Designing a minibinder against protocatechuate 3,4-dioxygenase subunit alpha

The starting design is an 88-residue minibinder that lays a sheet of strands and a long helix against protocatechuate 3,4-dioxygenase subunit alpha from Nonomuraea cavernae. Nothing here comes from an assay: a model predicts every structure and every effect on binding.

Target sequence, possibly one domain of the protein: MTLTPSQTVGPFYGYALPYEHDWELVAEGHPEAITLSGRVLDGAGEPVPDALLELWLGFTGDRGALLRGDGLVSGFGRCGTAPDGSYRFRTVRPSGPYLSLQIFARGLLRSVLTRVYLEDRPDPLLDSLDPARRRTLIATGSGDSYHFDVRLQGTGETVFLDF

Starting binder sequence: GLVKVELFGVRPALDGGFEVMVLFLRLKDNKLMHAAVAIDKDDEMYVFDQDGEELEDEDIADALIEFIEDEAAEIVEEQMEYFRRLLN

Predicted complex (target, then binder):
């Protein structure tokens, strides 16, 4: 998948009211909480400090995955990158095979959409890719902490869905 | 049908409204696409394509609204209520 140019989508397509702690899909201390973090990098491997990421937990299979713990889990989180390109989310493991991640950034004419797999697994998208491309979609880490970099272009470019 | 639809989820929007994000396959040519269905404070729905413009294909727009009001209704309502509580 490659970036799709568009002049109608800016860095904050579908602008929504910012809210405090929008990176938290679950409350601090939630027993099933995990952290997903990483950096957004451009084609030169440099940090992208004004990107916006939107994380979607998904609704594949069991709807109950959104209601676990002591209350509802947000299906959506949002995080702007720091000056070093870093981002973070507190979420839970999806009941389906992956999390969906959408990135808006200056220099992209249209937002891009990728999938975050918390582990390597049989999957139609993953199985369609060369090993190097497959690896760009698999987060690294263990326990409750996962790392996933987004490379917008260049060597090691993250696989994005083609629209 | 015209489309096969997958619900991504709901995000809060300006003016007390919401946006329901969907991924869909247009069956006539098997093209993967995504859209945002905006729901304003009066529960009126407006469908925007992946470029943020009003979706041109009215039959597809109607099918997406129907999906939200039928298959996805319970999940969408629960997520909207979650954000109403969070953001009040």
């Amino acid at each position: 998948m490659t970036l799709t140019p568009s002049q109608t989508v800016g860095p904050f397509y579908g602008y929504a009211l910012p809210y405090e702690h929008d990176w938290e899909l679950v409350a601090e201390g939630h027993p099933e909480a995990i952290t997903l973090s990483g950096r957004v990098l451009d084609g030169a491997g440099e940090p992208v400090p004004d990107a916006l990421l939107e994380l979607w937990l998904g609704f594949t299979g069991d709807r109950g995955a959104l209601l676990r713990g002591d209350g509802l889990v947000s299906g959506f989180g949002r995080c702007g990158t720091a000056p070093d390109g870093s981002y973070r989310f507190r979420t839970v493991r999806p009941s389906g095979p992956y999390l969906s991640l959408q990135i808006f950034a200056r220099g992209l004419l249209r937002s891009v959409l990728t999938r975050v797999y918390l582990e390597d697994r049989p999957d139609p998208l993953l199985d369609s890719l060369d090993p190097a491309r497959r690896r760009t979609l698999i987060a690294t880490g263990s326990g409750d902490s996962y790392h996933f970099d987004v490379r917008l272009q260049g060597t090691g470019e993250t696989v994005f869905l083609d629209f | 049908g015209l489309v096969k639809v997958e619900l991504f989820g709901v995000r809060p929007a300006l003016d007390g409204g919401f946006e329901v994000m969907v991924l869909f396959l247009r069956l006539k040519d098997n093209k993967l696409m995504h859209a945002a269905v905006a729901i304003d404070k009066d529960d009126e729905m407006y469908v925007f394509d992946q470029d943020g413009e009003e979706l041109e294909d009215e039959d597809i727009a109607d099918a997406l609204i129907e999906f939200i009001e039928d298959e996805a209704a319970e999940i969408v309502e629960e997520q909207m209520e979650y954000f109403r509580r969070l953001l009040n």

On the binder's first strand, L7 rests on the target's F59, and F8 on its W56, S100 and L113. Binder R11 lies along the target's W56 and F76 and forms a salt bridge with its E54, while binder P12 meets target Y19 and F76. Further across the sheet, M21 touches target W56, and L23, L32 and H34 gather around target F163. In a binder loop, D51 pairs with target R110. The helix covers target F59 with I75 and Q79, and target Y19 with F83, L86 and L87.

Each candidate carries one or two swaps in the binder and is compared with the template, the best design so far.

Candidate 1. Relative to the template, G to E at position 9 is predicted to strongly disfavor complex formation. G9, in the first strand, only grazes the target's W56 and F59. With glutamate there, the model cannot place the binder with confidence, so there are no new contacts to read. A plausible inference is that a charged side chain has neither room nor a partner beside these rings. We keep glycine.

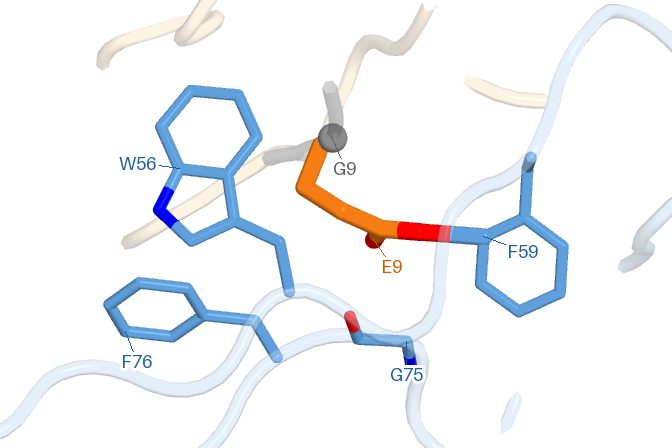
G to E at binder position 9 near W56, F59, G75 and F76, with the old side chain gray, the new one orange and target residues blue. Here and below, any dashes link polar atoms that lie close in one sampled model; the text counts only contacts that most of the models share.

Candidate 2. The variant with E to K at position 74 and L to P at position 86 shows greatly reduced predicted binding. Both sites are in the helix. Position 74 has no lasting target contact with either residue, whereas position 86 loses its hold on target Y19. The binder shifts, bringing its F48 to target P5 and its L87 to target E20. Proline lacks the backbone NH that a helix uses for hydrogen bonding, which makes it the likelier culprit, though the swaps are not tested apart. Neither is kept.

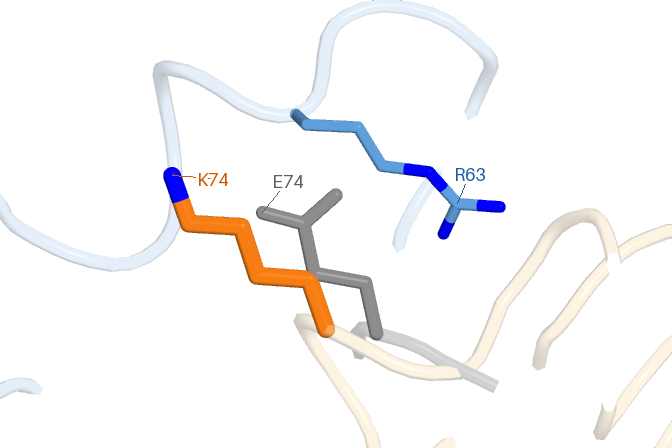
E to K at binder position 74, shown with target R63.

Candidate 3. With L to E at position 7 and M to P at position 21, predicted binding goes down. E7 leaves the target's F59 for its G58 and Y98, and hydrogen-bonds to its Y98 and S100. Binder F8 moves from target W56, S100 and L113 over to F59. P21 still touches target W56, but proline fits poorly within a strand. Either strand distortion or the cost of desolvating glutamate could outweigh the new hydrogen bonds. The template stands.

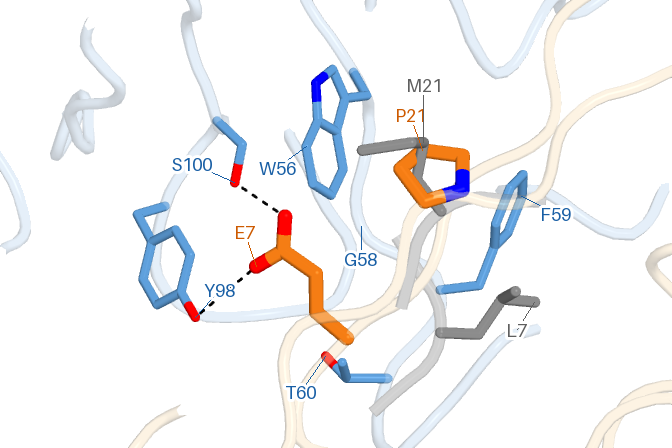
L to E at position 7 and M to P at position 21, with the old binder laid onto the new pose beside target W56, G58, F59, Y98 and S100.

Candidate 4. The pair R to F at position 11 and L to N at position 86 falls far short of the template in predicted binding. No reliable pose emerges. In the template, R11 offers its aliphatic stem to the target's W56 and F76 and its charge to the target's E54, and phenylalanine cannot supply that charge. Asparagine is also a small, polar substitute for the leucine on target Y19. Either change could be responsible, and both are dropped.

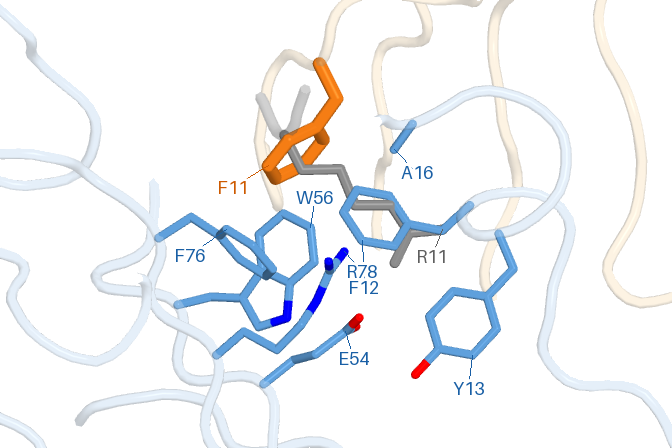
R to F at binder position 11, among target residues including E54, W56, F76 and R78.

Candidate 5. There is reason to expect that L to I at position 32 with G to M at position 52 makes binding weaker. I32, in the third strand, touches target F163 as leucine does. Loop residue G52 only brushes target Y13, while M52 lies against target Y13 and G14, and the binder moves. The added contact does not explain the decline. Perhaps the loop needs glycine's flexibility, or the new position fits less well overall. We keep neither swap.

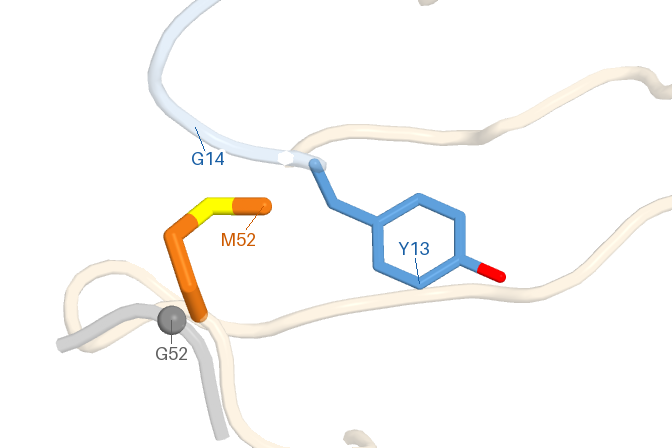
G to M at binder position 52, beside target Y13 and G14.

Candidate 6. Relative to the template, I to V at both positions 68 and 75 seems, in the model, to leave complex formation about the same. Helix position 68 makes no consistent target contact before or after. V75 stays on target F59 and also meets target R63. Binder E78 gains target L67, while binder P12 loses target F76. Each swap removes just one carbon from a branched hydrophobic side chain, which the helix appears to tolerate. The template is unchanged.

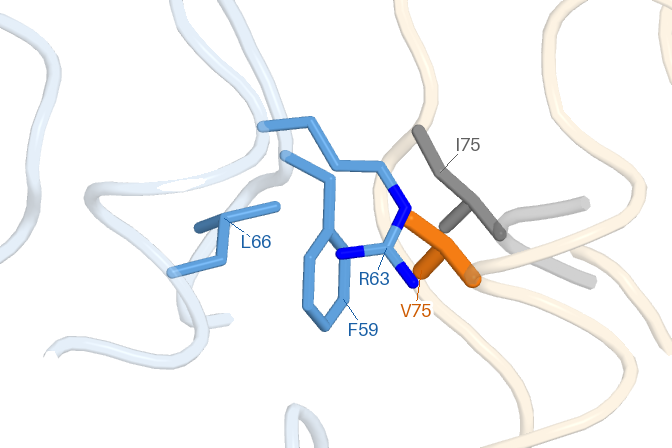
I to V at binder position 75, with target F59, R63 and L66.

Candidate 7. The variant with E to H at position 19 shows improved predicted binding. In the second strand, E19 makes only glancing contact with target G14, and H19 is similarly light on target P11, F12 and Y15. The clearer gains are elsewhere: binder P12 reaches target L17, L32 reaches target L161, and A36 reaches target Y13. Histidine's own contacts explain little, but replacing a negative charge with a mostly neutral ring may let the sheet settle closer to this aromatic loop. This candidate becomes the template.

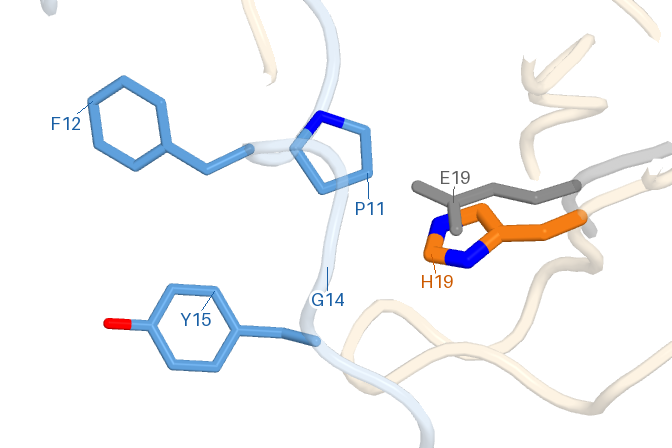
E to H at binder position 19, near target P11, F12, G14 and Y15.

Candidate 8. With F to Y at position 8 and R to Q at position 11, predicted binding drops. Y8 retains the target's W56, S100 and L113, and adds hydrogen bonds to its S100 and G58, the latter between backbones. Q11 still lies on target A16, W56 and F76 but gives up the salt bridge to E54. Binder P12 also loses target F76. The missing charge pair is a reasonable suspect, although the tyrosine may contribute too. Both swaps are set aside.

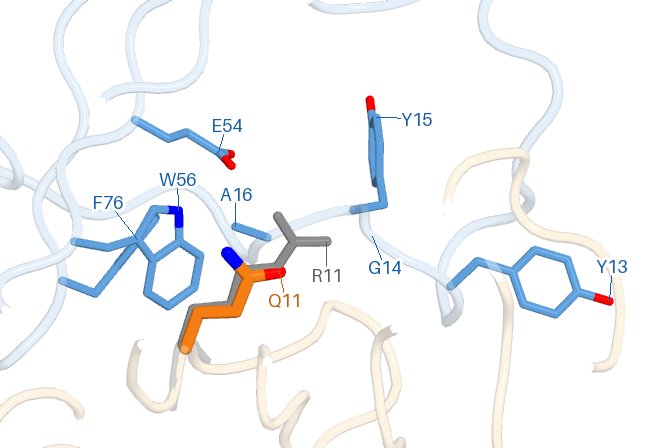
R to Q at binder position 11, with target residues including A16, E54, W56 and F76.

Candidate 9. The combination of A to I at position 13 and L to M at position 87 is predicted to underperform the template by a wide margin. Position 13, in the first strand, only skims target L17 with either residue. M87, near the end of the helix, keeps target Y19 and adds L17. Meanwhile binder P12 loses target F76, and binder A36 and F48 lose target Y13, as M21 and A36 pick up target F12. The extra bulk may disturb the fit along this loop, but these exchanges do not readily explain so large a fall. The template stays.

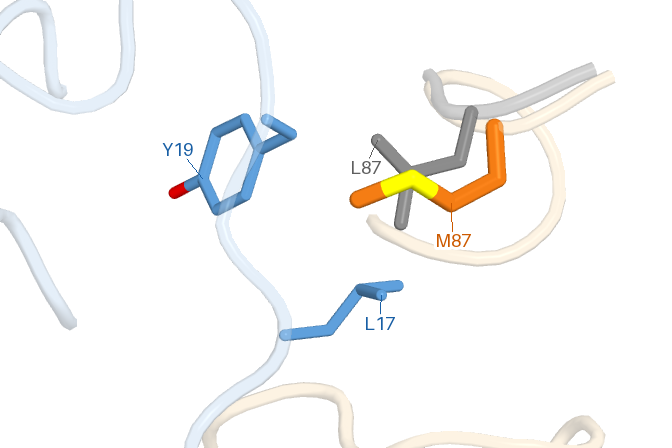
L to M at binder position 87, beside target L17 and Y19.

Candidate 10. There is reason to expect that I to V at position 75, this time alone, makes binding neither stronger nor weaker. In the present template I75 touches target F59 and R63, and valine retains only F59. Binder F48 also loses target Y13. Together with candidate 6, this suggests that either side chain covers F59 adequately and that the R63 contact matters little. Isoleucine remains.

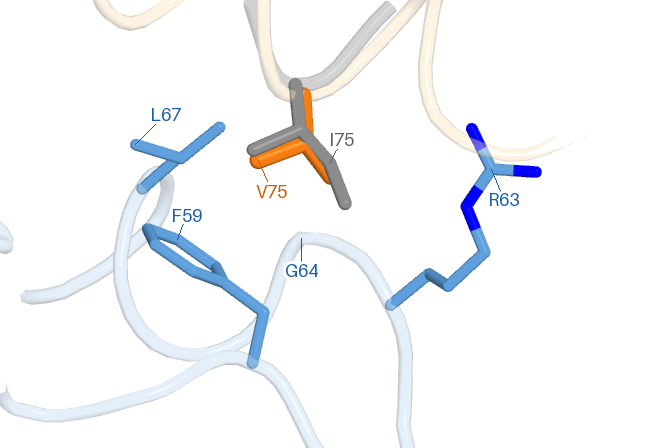
I to V at binder position 75, with target F59, R63, G64 and L67.

Candidate 11. Relative to the template, F to M at position 8 with P to G at position 12 is predicted to disfavor complex formation. M8 keeps target W56 and L113, loses S100, and makes a backbone hydrogen bond with G58. G12 preserves a backbone hydrogen bond with target L17 but has no ring to press against L17, Y19 and F76. New contacts from binder L14 and L87 to the target's Y15 to L17 stretch apparently do not compensate. Losing proline's packing and rigidity is a likely cost, though methionine's share is unknown. Neither swap is kept.

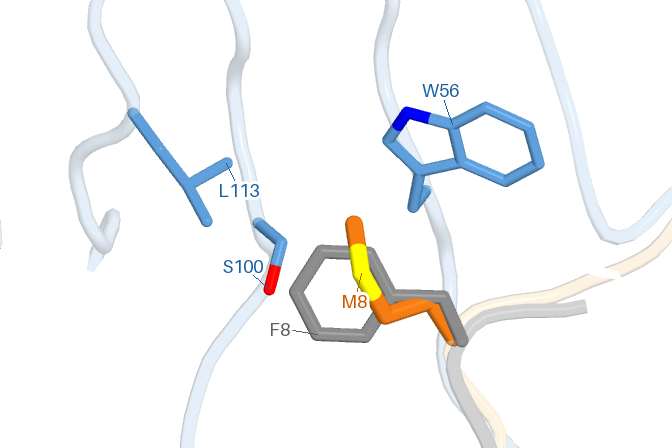
F to M at binder position 8, with target W56, S100 and L113.

Candidate 12. The variant with L to Y at position 7 and L to A at position 14 shows sharply reduced predicted binding. Y7 leaves target F59 for W56, G58 and S100, hydrogen-bonding to the last. The binder shifts, its F8 loses target W56, S100 and L113, and its R11 forms a salt bridge with target D22. In the loop, A14 hardly reaches target L17, which leucine covers. As in candidate 3, a polar group at position 7 finds S100 and may pull the strand out of place, but the shortened loop residue could also be to blame. We keep the template.

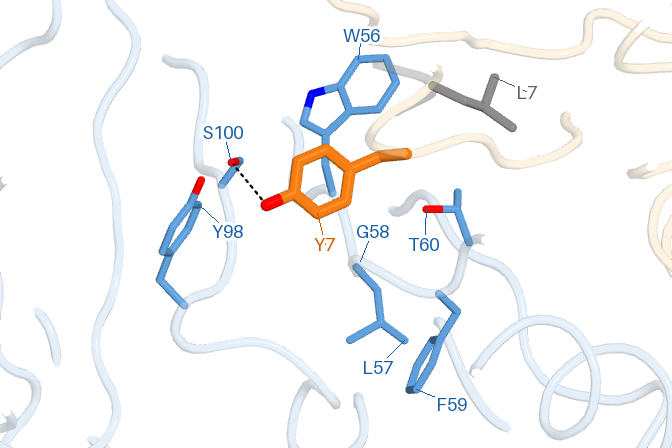
L to Y at binder position 7, with target residues including W56, G58, F59 and S100.

Candidate 13. With F to L at position 8 and L to I at position 23, predicted binding goes up. The smaller L8 holds target W56 but releases S100 and L113. From the second strand, I23 now touches target L113 as well as F163, and binder E6 gains a salt bridge with target R115. The swaps may be complementary, with one taking over a contact the other gives up, so we cannot credit either alone. Both enter the template.

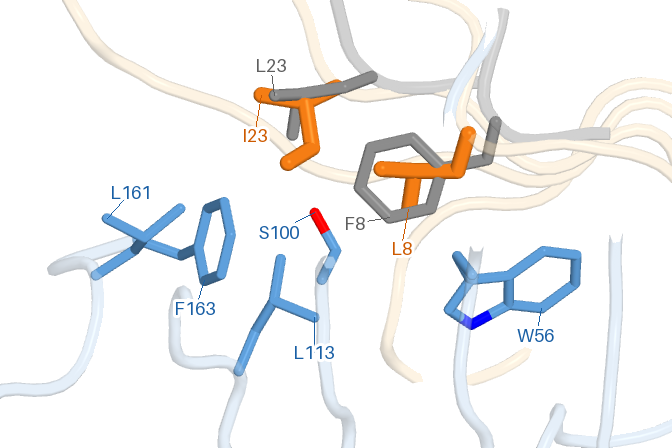
F to L at binder position 8 and L to I at position 23, with target W56, S100, L113, L161 and F163.

Candidate 14. The pair L to F at position 7 and H to Q at position 34 is predicted to outperform the template. F7 stays on target F59 and extends to G58 and L66. Q34, in the third strand, keeps target F163 and adds a hydrogen bond to Q102. Binder I75 trades target R63 for R68, E78 reaches target G69, and A38 reaches target Y13, while R11 loses some packing against target E54. A larger nonpolar ring on a hydrophobic patch and an amide facing another amide both make chemical sense, and their effects are not separated. Both are carried forward.

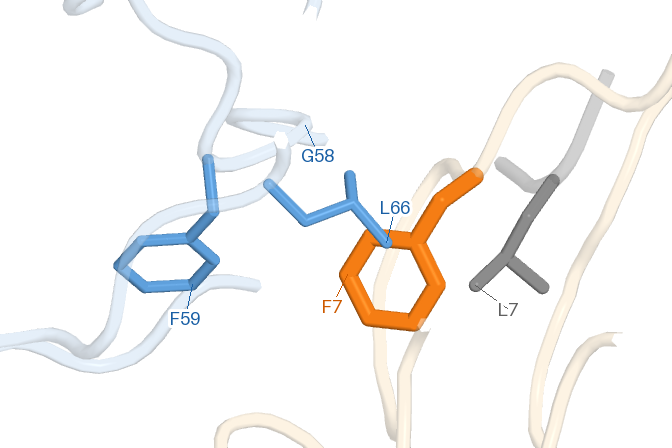
L to F at binder position 7, with target G58, F59 and L66.

Candidate 15. There is reason to expect that L to Y at position 8 makes binding weaker. L8 sits on target W56 and hydrogen-bonds to the backbone of G58. Y8 instead uses target F59 for both packing and its backbone bond. The binder shifts: its F7 leaves target L66 for W56, L57 and Y98, and its E6 loses its bonds to target Y98 and R115. In this template, tyrosine seems too bulky or polar to preserve the strand's alignment. Leucine stays.

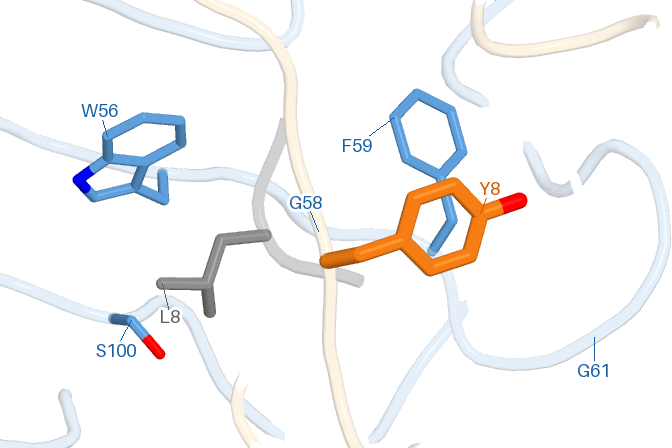
L to Y at binder position 8, with target W56, G58, F59, G61 and S100.

The best design overall is candidate 14, which carries F7, L8, H19, I23 and Q34 as its changes from the start. It is predicted to bind far better than the starting design, and its interface is modelled with confidence.

Final binder sequence: GLVKVEFLGVRPALDGGFHVMVIFLRLKDNKLMQAAVAIDKDDEMYVFDQDGEELEDEDIADALIEFIEDEAAEIVEEQMEYFRRLLN

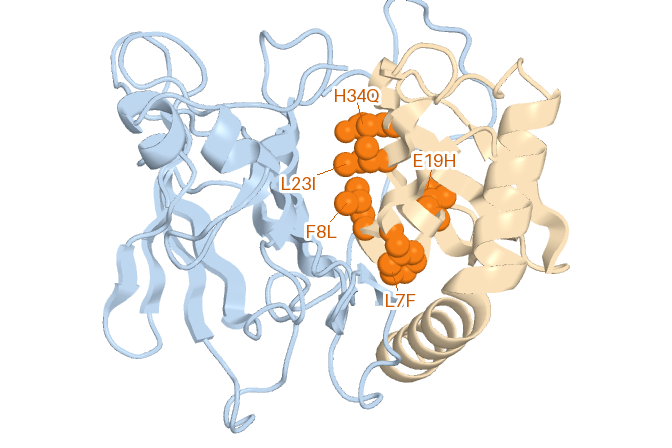
The whole final complex, with the target pale blue, the binder pale orange and the side chains that differ from the start as orange spheres.

What does this target want from a binder? The predictions favor a first strand held in one alignment across its aromatic surface. F7 covers target F59 and L66, L8 rests on target W56, and position 9 remains glycine. Charged E6 and R11 pair with target R115 and E54, while P12 fits against target L17, Y19 and F76. The evidence for keeping R11 and P12 comes only from paired swaps.

Across the sheet, the predictions favor histidine over glutamate at position 19, where the final design hydrogen-bonds to the backbone of target Y13. They also favor hydrophobic I23 and L32 around target L113, L161 and F163, with Q34 offering an amide to target Q102. On the helix, isoleucine or valine serves at position 75, and the best design keeps F83, L86 and L87 on target Y19.

The single swaps argue against glutamate at position 9 and tyrosine at position 8. Less directly, the pairs argue against polar groups at position 7, proline at 21 or 86, removing the charge at 11, trimming 12 or 14, and adding bulk at 13 or 52. An extra hydrogen bond or contact often fails to improve predicted binding when the rest of the binder moves to make it.